The target is the CBS domain-containing protein YkuL from Bacillota: MNIASFLLPKAEVAYLRDDMTLRQGLEKLRRSGFSAIPVIDREDRYVGVISVADFLWNILAYNQNLEDITLKNLEHMTVRDFLQNGKVKPACIDTAMENLLERAKNQNFVPVIDDRSVFIGIVTRSDIIKYFVDQNRE

The starting binder is a nanobody: EVQLVESGGGLVQPGGSLTLSCAASGFTFIGFIMAWYRQAPGKKRELVAGVLEDGYTAYMDSVKGRFTISRDNAKNSVYLQMNSLRAEDTAVYYCAAIGLSSIRRQYWGQGTLVTVSS

Predicted structure:
């Protein structure tokens, strides 16, 4: 079964833009009620996932080297500056649901991209598990 | 007047435990990230642990599983439970408050010395 049938489309997904300030990004993430959400760039391409813990650690670790000019630089930093690229790999839209089971062990959702790496939505862990449960009950 | 007052430091043997406390006054506690930093002699200050107002925590790798940060928003206090202490944990430990709406709003305690020695 192709994952397109289970896609929660981008319009229904909380995400950040990578050019948001740290404050804007953290506020939006906390309003979403999720501990982690996708991040996209100016061309709507998937660039990663960011968590509340990522924000917390980066703000506090930056504070280890307290100079006034360093603090001014932090105020201009963006969500992009704190991403760990490659940590959460996306799936292509043409991927079969069967290939997502291993990811469901470790991820609350799988980001989905098209052939140009444009972020088009997610498939949730819940939907992946439900798919495999339903297949076994037939 | 803003105050952060640390307590609970002292001399302890390797493998031992200590609880550090930090009492805050003079500012709206909820609006701040609370953190513990430490500085060993001749070394740069380093972040040990932090806690967001709603309970999210983060730790440096070397203390994960041994140290626990917590906060009590009703008492304007933050704590660091330190277990399985090692000689490398010897440092002055500082309580810090960093403003969520502006990271330039920061308050620091005077520090409390932890010595881990036989």
């Amino acid at each position: 079964m192709n994952i397109a049938s289970f896609l929660l489309p981008k319009a229904e997904v909380a995400y950040l833009r990578d050019d948001m300030t740290l404050r804007q990004g953290l506020e939006k993430l906390r309003r979403s009620g999720f501990s982690a959400i996708p991040v996209i760039d100016r061309e709507d391409r998937y660039v990663g996932v960011i968590s509340v813990a990522d924000f917390l650690w980066n703000i506090l670790a930056y504070n280890q080297n307290l100079e006034d000019i360093t603090l001014k630089n932090l105020e201009h930093m963006t969500v992009r500056d704190f991403l760990q690229n490659g940590k959460v790999k996306p799936a292509c839209i043409d991927t079969a649901m069967e290939n997502l089971l291993e990811r469901a062990k470790n991820q609350n959702f799988v980001p989905v991209i098209d052939d140009r790496s444009v972020f088009i939505g997610i498939v949730t862990r819940s939907d992946i598990i439900k798919y495999f449960v339903d297949q076994n009950r037939e | 007047e803003v105050q952060l007052v640390e307590s609970g430091g002292g001399l302890v043997q390797p493998g031992g435990s200590l609880t550090l406390s930090c009492a805050a006054s003079g500012f709206t506690f909820i609006g701040f990230i609370m953190a513990w930093y430490r500085q060993a002699p001749g070394k740069k200050r380093e972040l040990v642990a932090g806690v967001l107002e709603d309970g999210y925590t983060a730790y440096m790798d070397s203390v994960k599983g041994r140290f626990t940060i917590s906060r009590d928003n009703a008492k304007n206090s933050v704590y660091l439970q330190m277990n399985s202490l090692r000689a490398e944990d010897t440092a002055v430990y500082y309580c810090a408050a960093i403003g969520l709406s502006s990271i330039r709003r920061q308050y620091w305690g005077q520090g409390t010395l932890v010595t881990v020695s036989s």

The site is mostly helical. Target Val52, Leu56, Trp57 and Leu60 form a hydrophobic surface that meets both the nanobody's CDR loops and its framework, while target Arg30, Asn63 and Gln64 offer polar partners. Residues are numbered sequentially along each chain, not by an antibody scheme. All structures and binding effects here are computed, not measured. Each round alters the incumbent, the best design so far, and is judged against it.

Q: What does Y56I+R104D do to the starting design?

A: Predicted affinity stays about level, and neither substitution is kept. In CDR2, Ile56 retains the tyrosine's contact with target Val52 and adds Ala53. In CDR3, Asp104 removes a like-charge pairing with target Lys72 but replaces a salt bridge to Glu75 with a likely repulsion. Gains and losses may cancel.

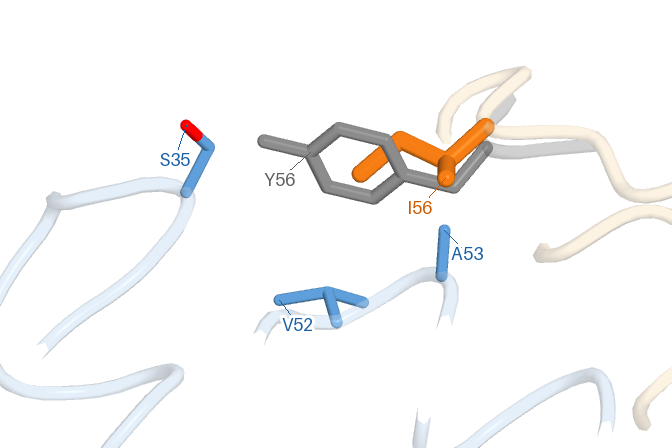
Y56I beside target Ser35, Val52 and Ala53, with the old side chain gray, the new one orange and target residues blue. The close-ups each come from a single predicted structure, whose polar contacts are dashed; a bond that most other predictions lack is treated as absent in the text.

Q: How does A35I+Y59K fare?

A: The modelled interface deteriorates, and the pair is dropped. Beforehand, binder Ala35 rests against target Leu60, and binder Tyr59 grazes target Trp57. The variant cannot be placed reliably, so crowding by the larger isoleucine is only a guess.

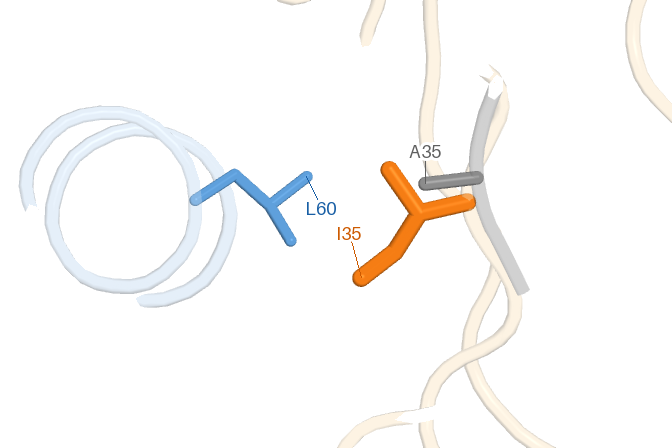
A35I with target Leu60.

Q: What follows from Y59G?

A: Predicted binding hardly changes, so the incumbent stands. Glycine skims target Trp57 as tyrosine does, suggesting that this CDR2 ring contributes little. Binder Ser101 gains a backbone hydrogen bond to target Arg23, without evident benefit.

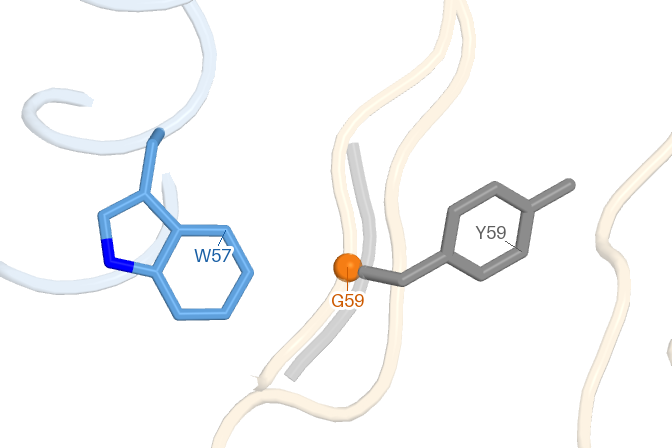
Y59G with target Trp57.

Q: And T57I, in the same loop?

A: The design is predicted to bind about as well, and Thr57 stays. Either side chain only brushes target Leu56, so the added hydrophobic surface probably has little to cover. Binder Leu47 loses contact with target Ala61.

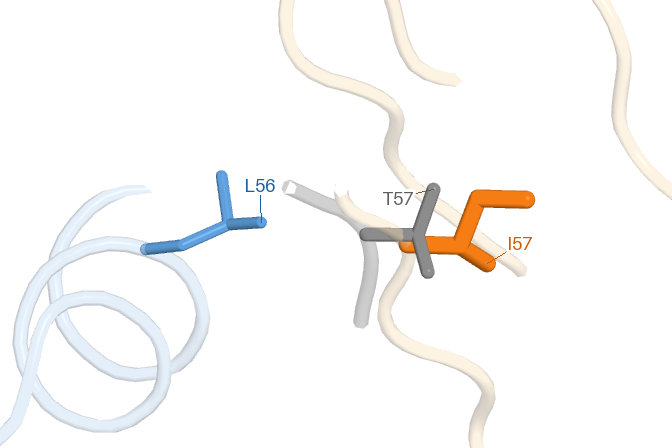
T57I with target Leu56.

Q: What is the effect of I98V in CDR3?

A: Predicted affinity rises, and Val98 is carried forward. Both residues lie against target Leu60, so the contacts do not explain the gain. Valine, one carbon smaller, may simply fit more comfortably.

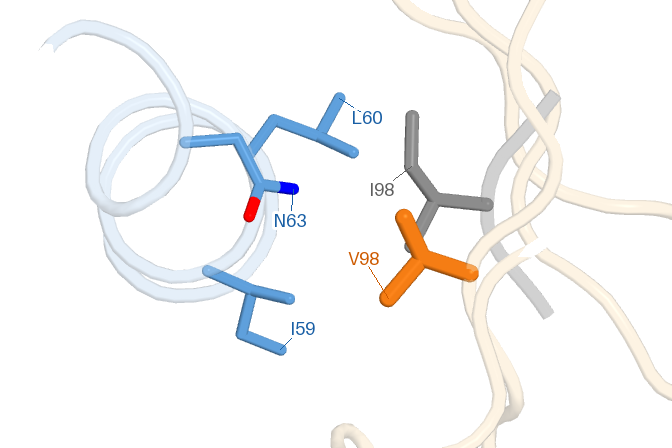
I98V with target Ile59, Leu60 and Asn63.

Q: How does L52F+Y56V compare with the new incumbent?

A: It is predicted to bind better, and both CDR2 substitutions are kept. Binder Leu52 touches only target Leu56 in the incumbent, whereas Phe52 also reaches target Leu26, Arg30 and Val52. Binder Val56 preserves the contact with target Val52. The broad aromatic ring plausibly drives the gain, though this round does not separate the two changes.

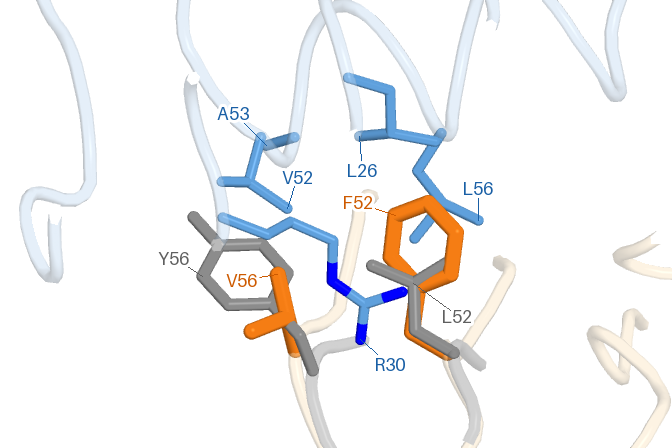
L52F+Y56V with target Leu26, Arg30, Val52, Ala53 and Leu56.

Q: What happens with I33L+F52Y?

A: Predicted affinity falls, and the incumbent remains. In CDR1, Leu33 adds target Ile59 to its contacts with Leu56 and Leu60, but binder Tyr52 loses target Arg30. Binder Arg104 also approaches the like-charged target Lys72. Either substitution could be responsible.

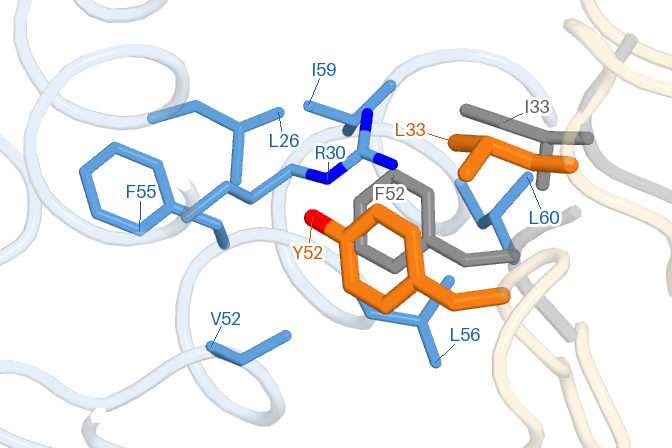
I33L+F52Y with target Leu26, Arg30, Val52, Leu56, Ile59 and Leu60.

Q: What does I103L do?

A: The modelled interface holds roughly steady, and the change is not adopted. This CDR3 residue keeps target Leu74 and trades Glu75 for Ile59, apparently an even exchange.

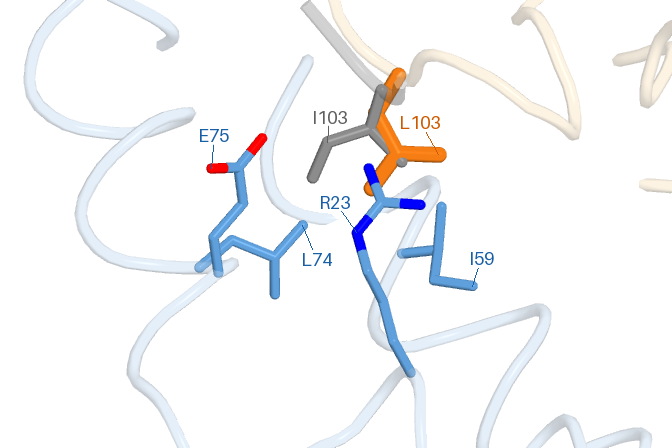
I103L with target Arg23, Ile59, Leu74 and Glu75.

Q: How does the design respond to V51W?

A: The substitution is predicted to diminish binding and is discarded. Binder Val51 lightly touches target Leu56, while tryptophan finds no lasting partner. Its bulk may displace CDR2, since binder Phe52 loses target Leu26, binder Val56 loses target Val52, and the salt bridge from binder Asp54 to target Arg30 breaks.

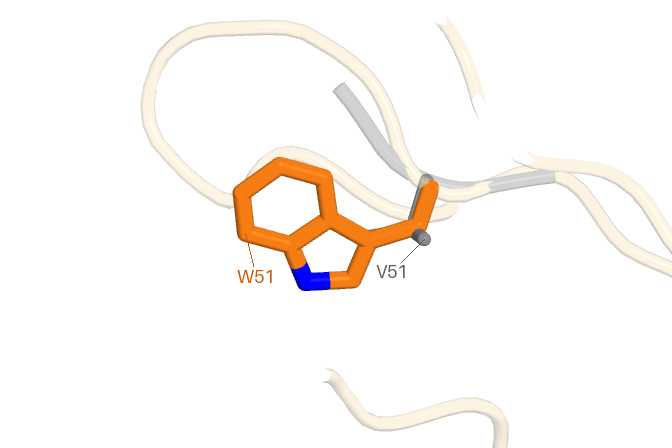
V51W, with the old binder laid onto the new pose and no target residue near enough to draw.

Q: What comes of V56I+I103L?

A: Predicted affinity is essentially unchanged, and neither is kept. Binder Ile56 meets target Val52 just as valine does, so its extra carbon seems to add little. Binder Leu103 again touches target Ile59 and Leu74, and framework Arg45 picks up target Leu66.

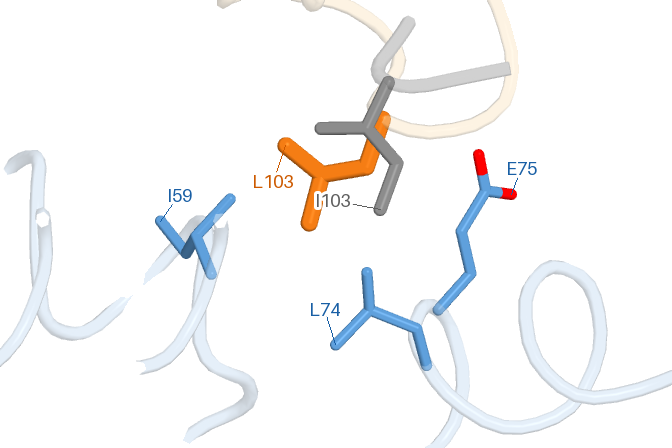
I103L with target Ile59, Leu74 and Glu75.

Q: What about V56T+R104I?

A: This design is predicted to bind worse and is set aside. Binder Thr56 still meets target Val52 but brings a hydroxyl to a nonpolar contact. Binder Ile104 settles against target Leu71, replacing the arginine's faint contacts with Leu71, Lys72 and Glu75. Binder Leu100 gains target Ile59, yet binder Phe52 and Ile103 lose target Arg30 and Leu74, respectively. The cost cannot be assigned to one substitution.

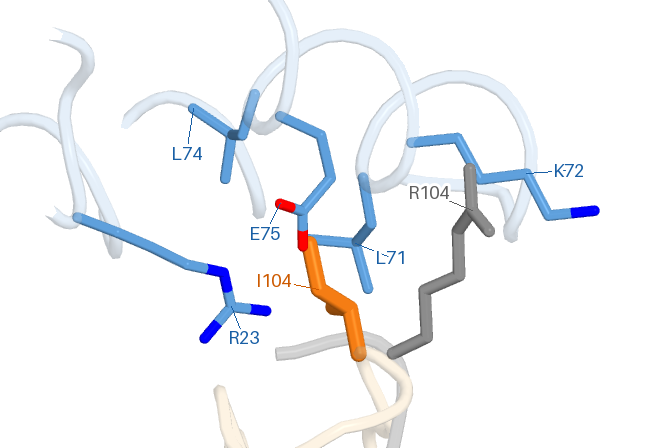
R104I with target Arg23, Leu71, Lys72, Leu74 and Glu75.

Q: Where does G50F+F52M lead?

A: The modelled interface deteriorates, leaving the incumbent in place. Binder Phe50 presses against target Leu56, Trp57 and Leu60, where glycine makes little contact, but binder Met52 gives up target Leu26 and Arg30. Binder Ala35, Asp54 and Val56 also lose their partners. Bulk at position 50 may wedge the surfaces apart, the missing ring at 52 may matter, or both.

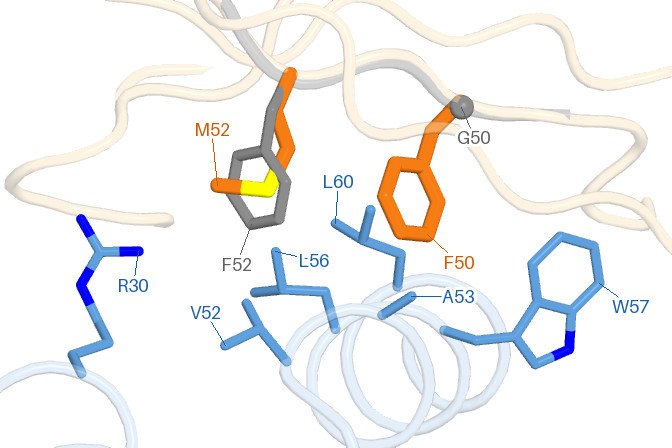
G50F+F52M with target Arg30, Val52, Leu56, Trp57 and Leu60, the old binder laid onto the new pose.

Q: What is the result of V51W+A58I?

A: Predicted affinity falls, and both are dropped. Binder Ile58 adds target Ala53 to Leu56 and Trp57, while binder Trp51 again lacks a stable partner. Despite new contacts elsewhere, binder Phe52 loses target Leu26 and binder Met60 loses target Trp57. Given its effect alone, V51W is the likelier cause.

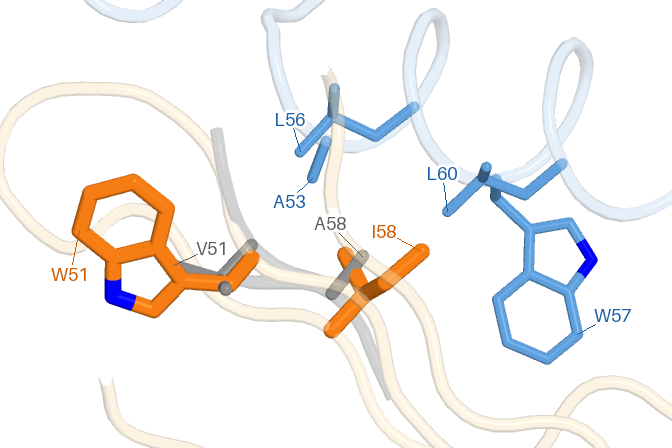
V51W+A58I with target Ala53, Leu56, Trp57 and Leu60.

Q: What does F52Y do by itself?

A: It is predicted to diminish binding, so Phe52 stays. Tyrosine retains target Leu26, Arg30, Val52 and Leu56 and even hydrogen-bonds to the Leu56 backbone, so the contacts do not explain the loss. Perhaps stripping water from the hydroxyl costs more than that bond repays.

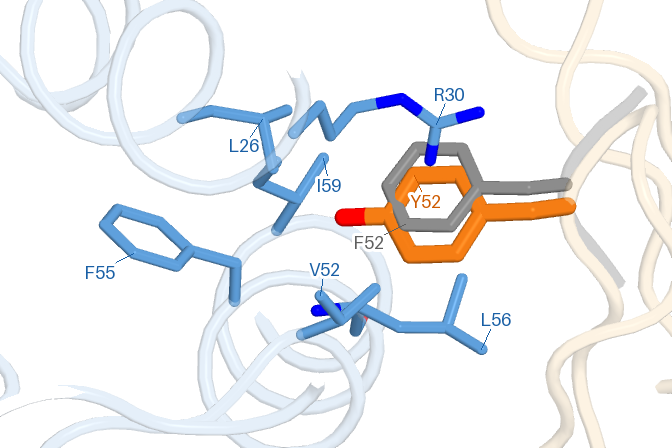
F52Y with target Leu26, Arg30, Val52, Phe55, Leu56 and Ile59.

Q: How does I103L+R105L turn out?

A: The modelled interface improves, and the pair joins the incumbent. Binder Arg105 has no consistent partner, whereas Leu105 lies against target Asn63 and forms a backbone hydrogen bond to it. Binder Leu103 shifts from target Leu74 and Glu75 to Arg23 and Ile59, making its own backbone hydrogen bond to Asn63. Framework Arg45 gains a bond to the target Gln64 backbone, while binder Gln106 loses its bond to Asn63 and binder Ile33 loses target Leu56. Since I103L alone is neutral, R105L appears decisive, possibly by reseating CDR3 together with Leu103.

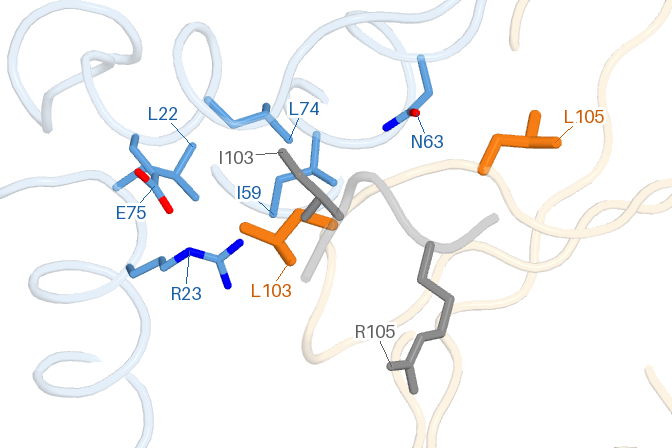
I103L+R105L with target Leu22, Arg23, Ile59, Asn63, Leu74 and Glu75.

The best design overall carries L52F+Y56V+I98V+I103L+R105L. It is predicted to bind far better than the start, with moderate confidence in its modelled interface.

Its sequence is: EVQLVESGGGLVQPGGSLTLSCAASGFTFIGFIMAWYRQAPGKKRELVAGVFEDGVTAYMDSVKGRFTISRDNAKNSVYLQMNSLRAEDTAVYYCAAVGLSSLRLQYWGQGTLVTVSS

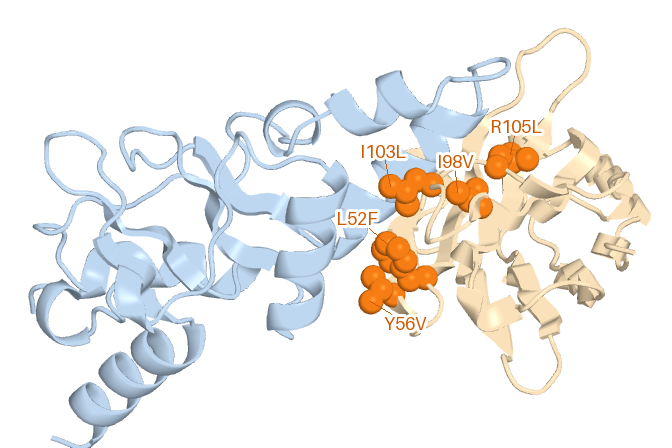
The whole final complex, with the target pale blue, the binder pale orange and side chains that differ from the start as orange spheres.

For this target, the predictions favor closely fitted hydrophobic cover of Leu56, Trp57 and Leu60, supplied by binder Ile33, Ala35, Tyr37, Leu47, Ala58, Met60 and a compact valine at 98. At binder position 52 they favor phenylalanine, spanning target Leu26, Val52 and Leu56, with valine or isoleucine serving at binder position 56. Around this core, acidic binder residues 53 and 54 pair with target Arg30, leucines at 103 and 105 accompany backbone hydrogen bonds to target Asn63, and the framework bonds to target Gln64.

The predictions disfavor tryptophan at binder position 51 and tyrosine at 52. A35I+Y59K, G50F+F52M and V56T+R104I are also disfavored, though only as pairs. Extra bulk appears unhelpful when it costs CDR2 its existing contacts.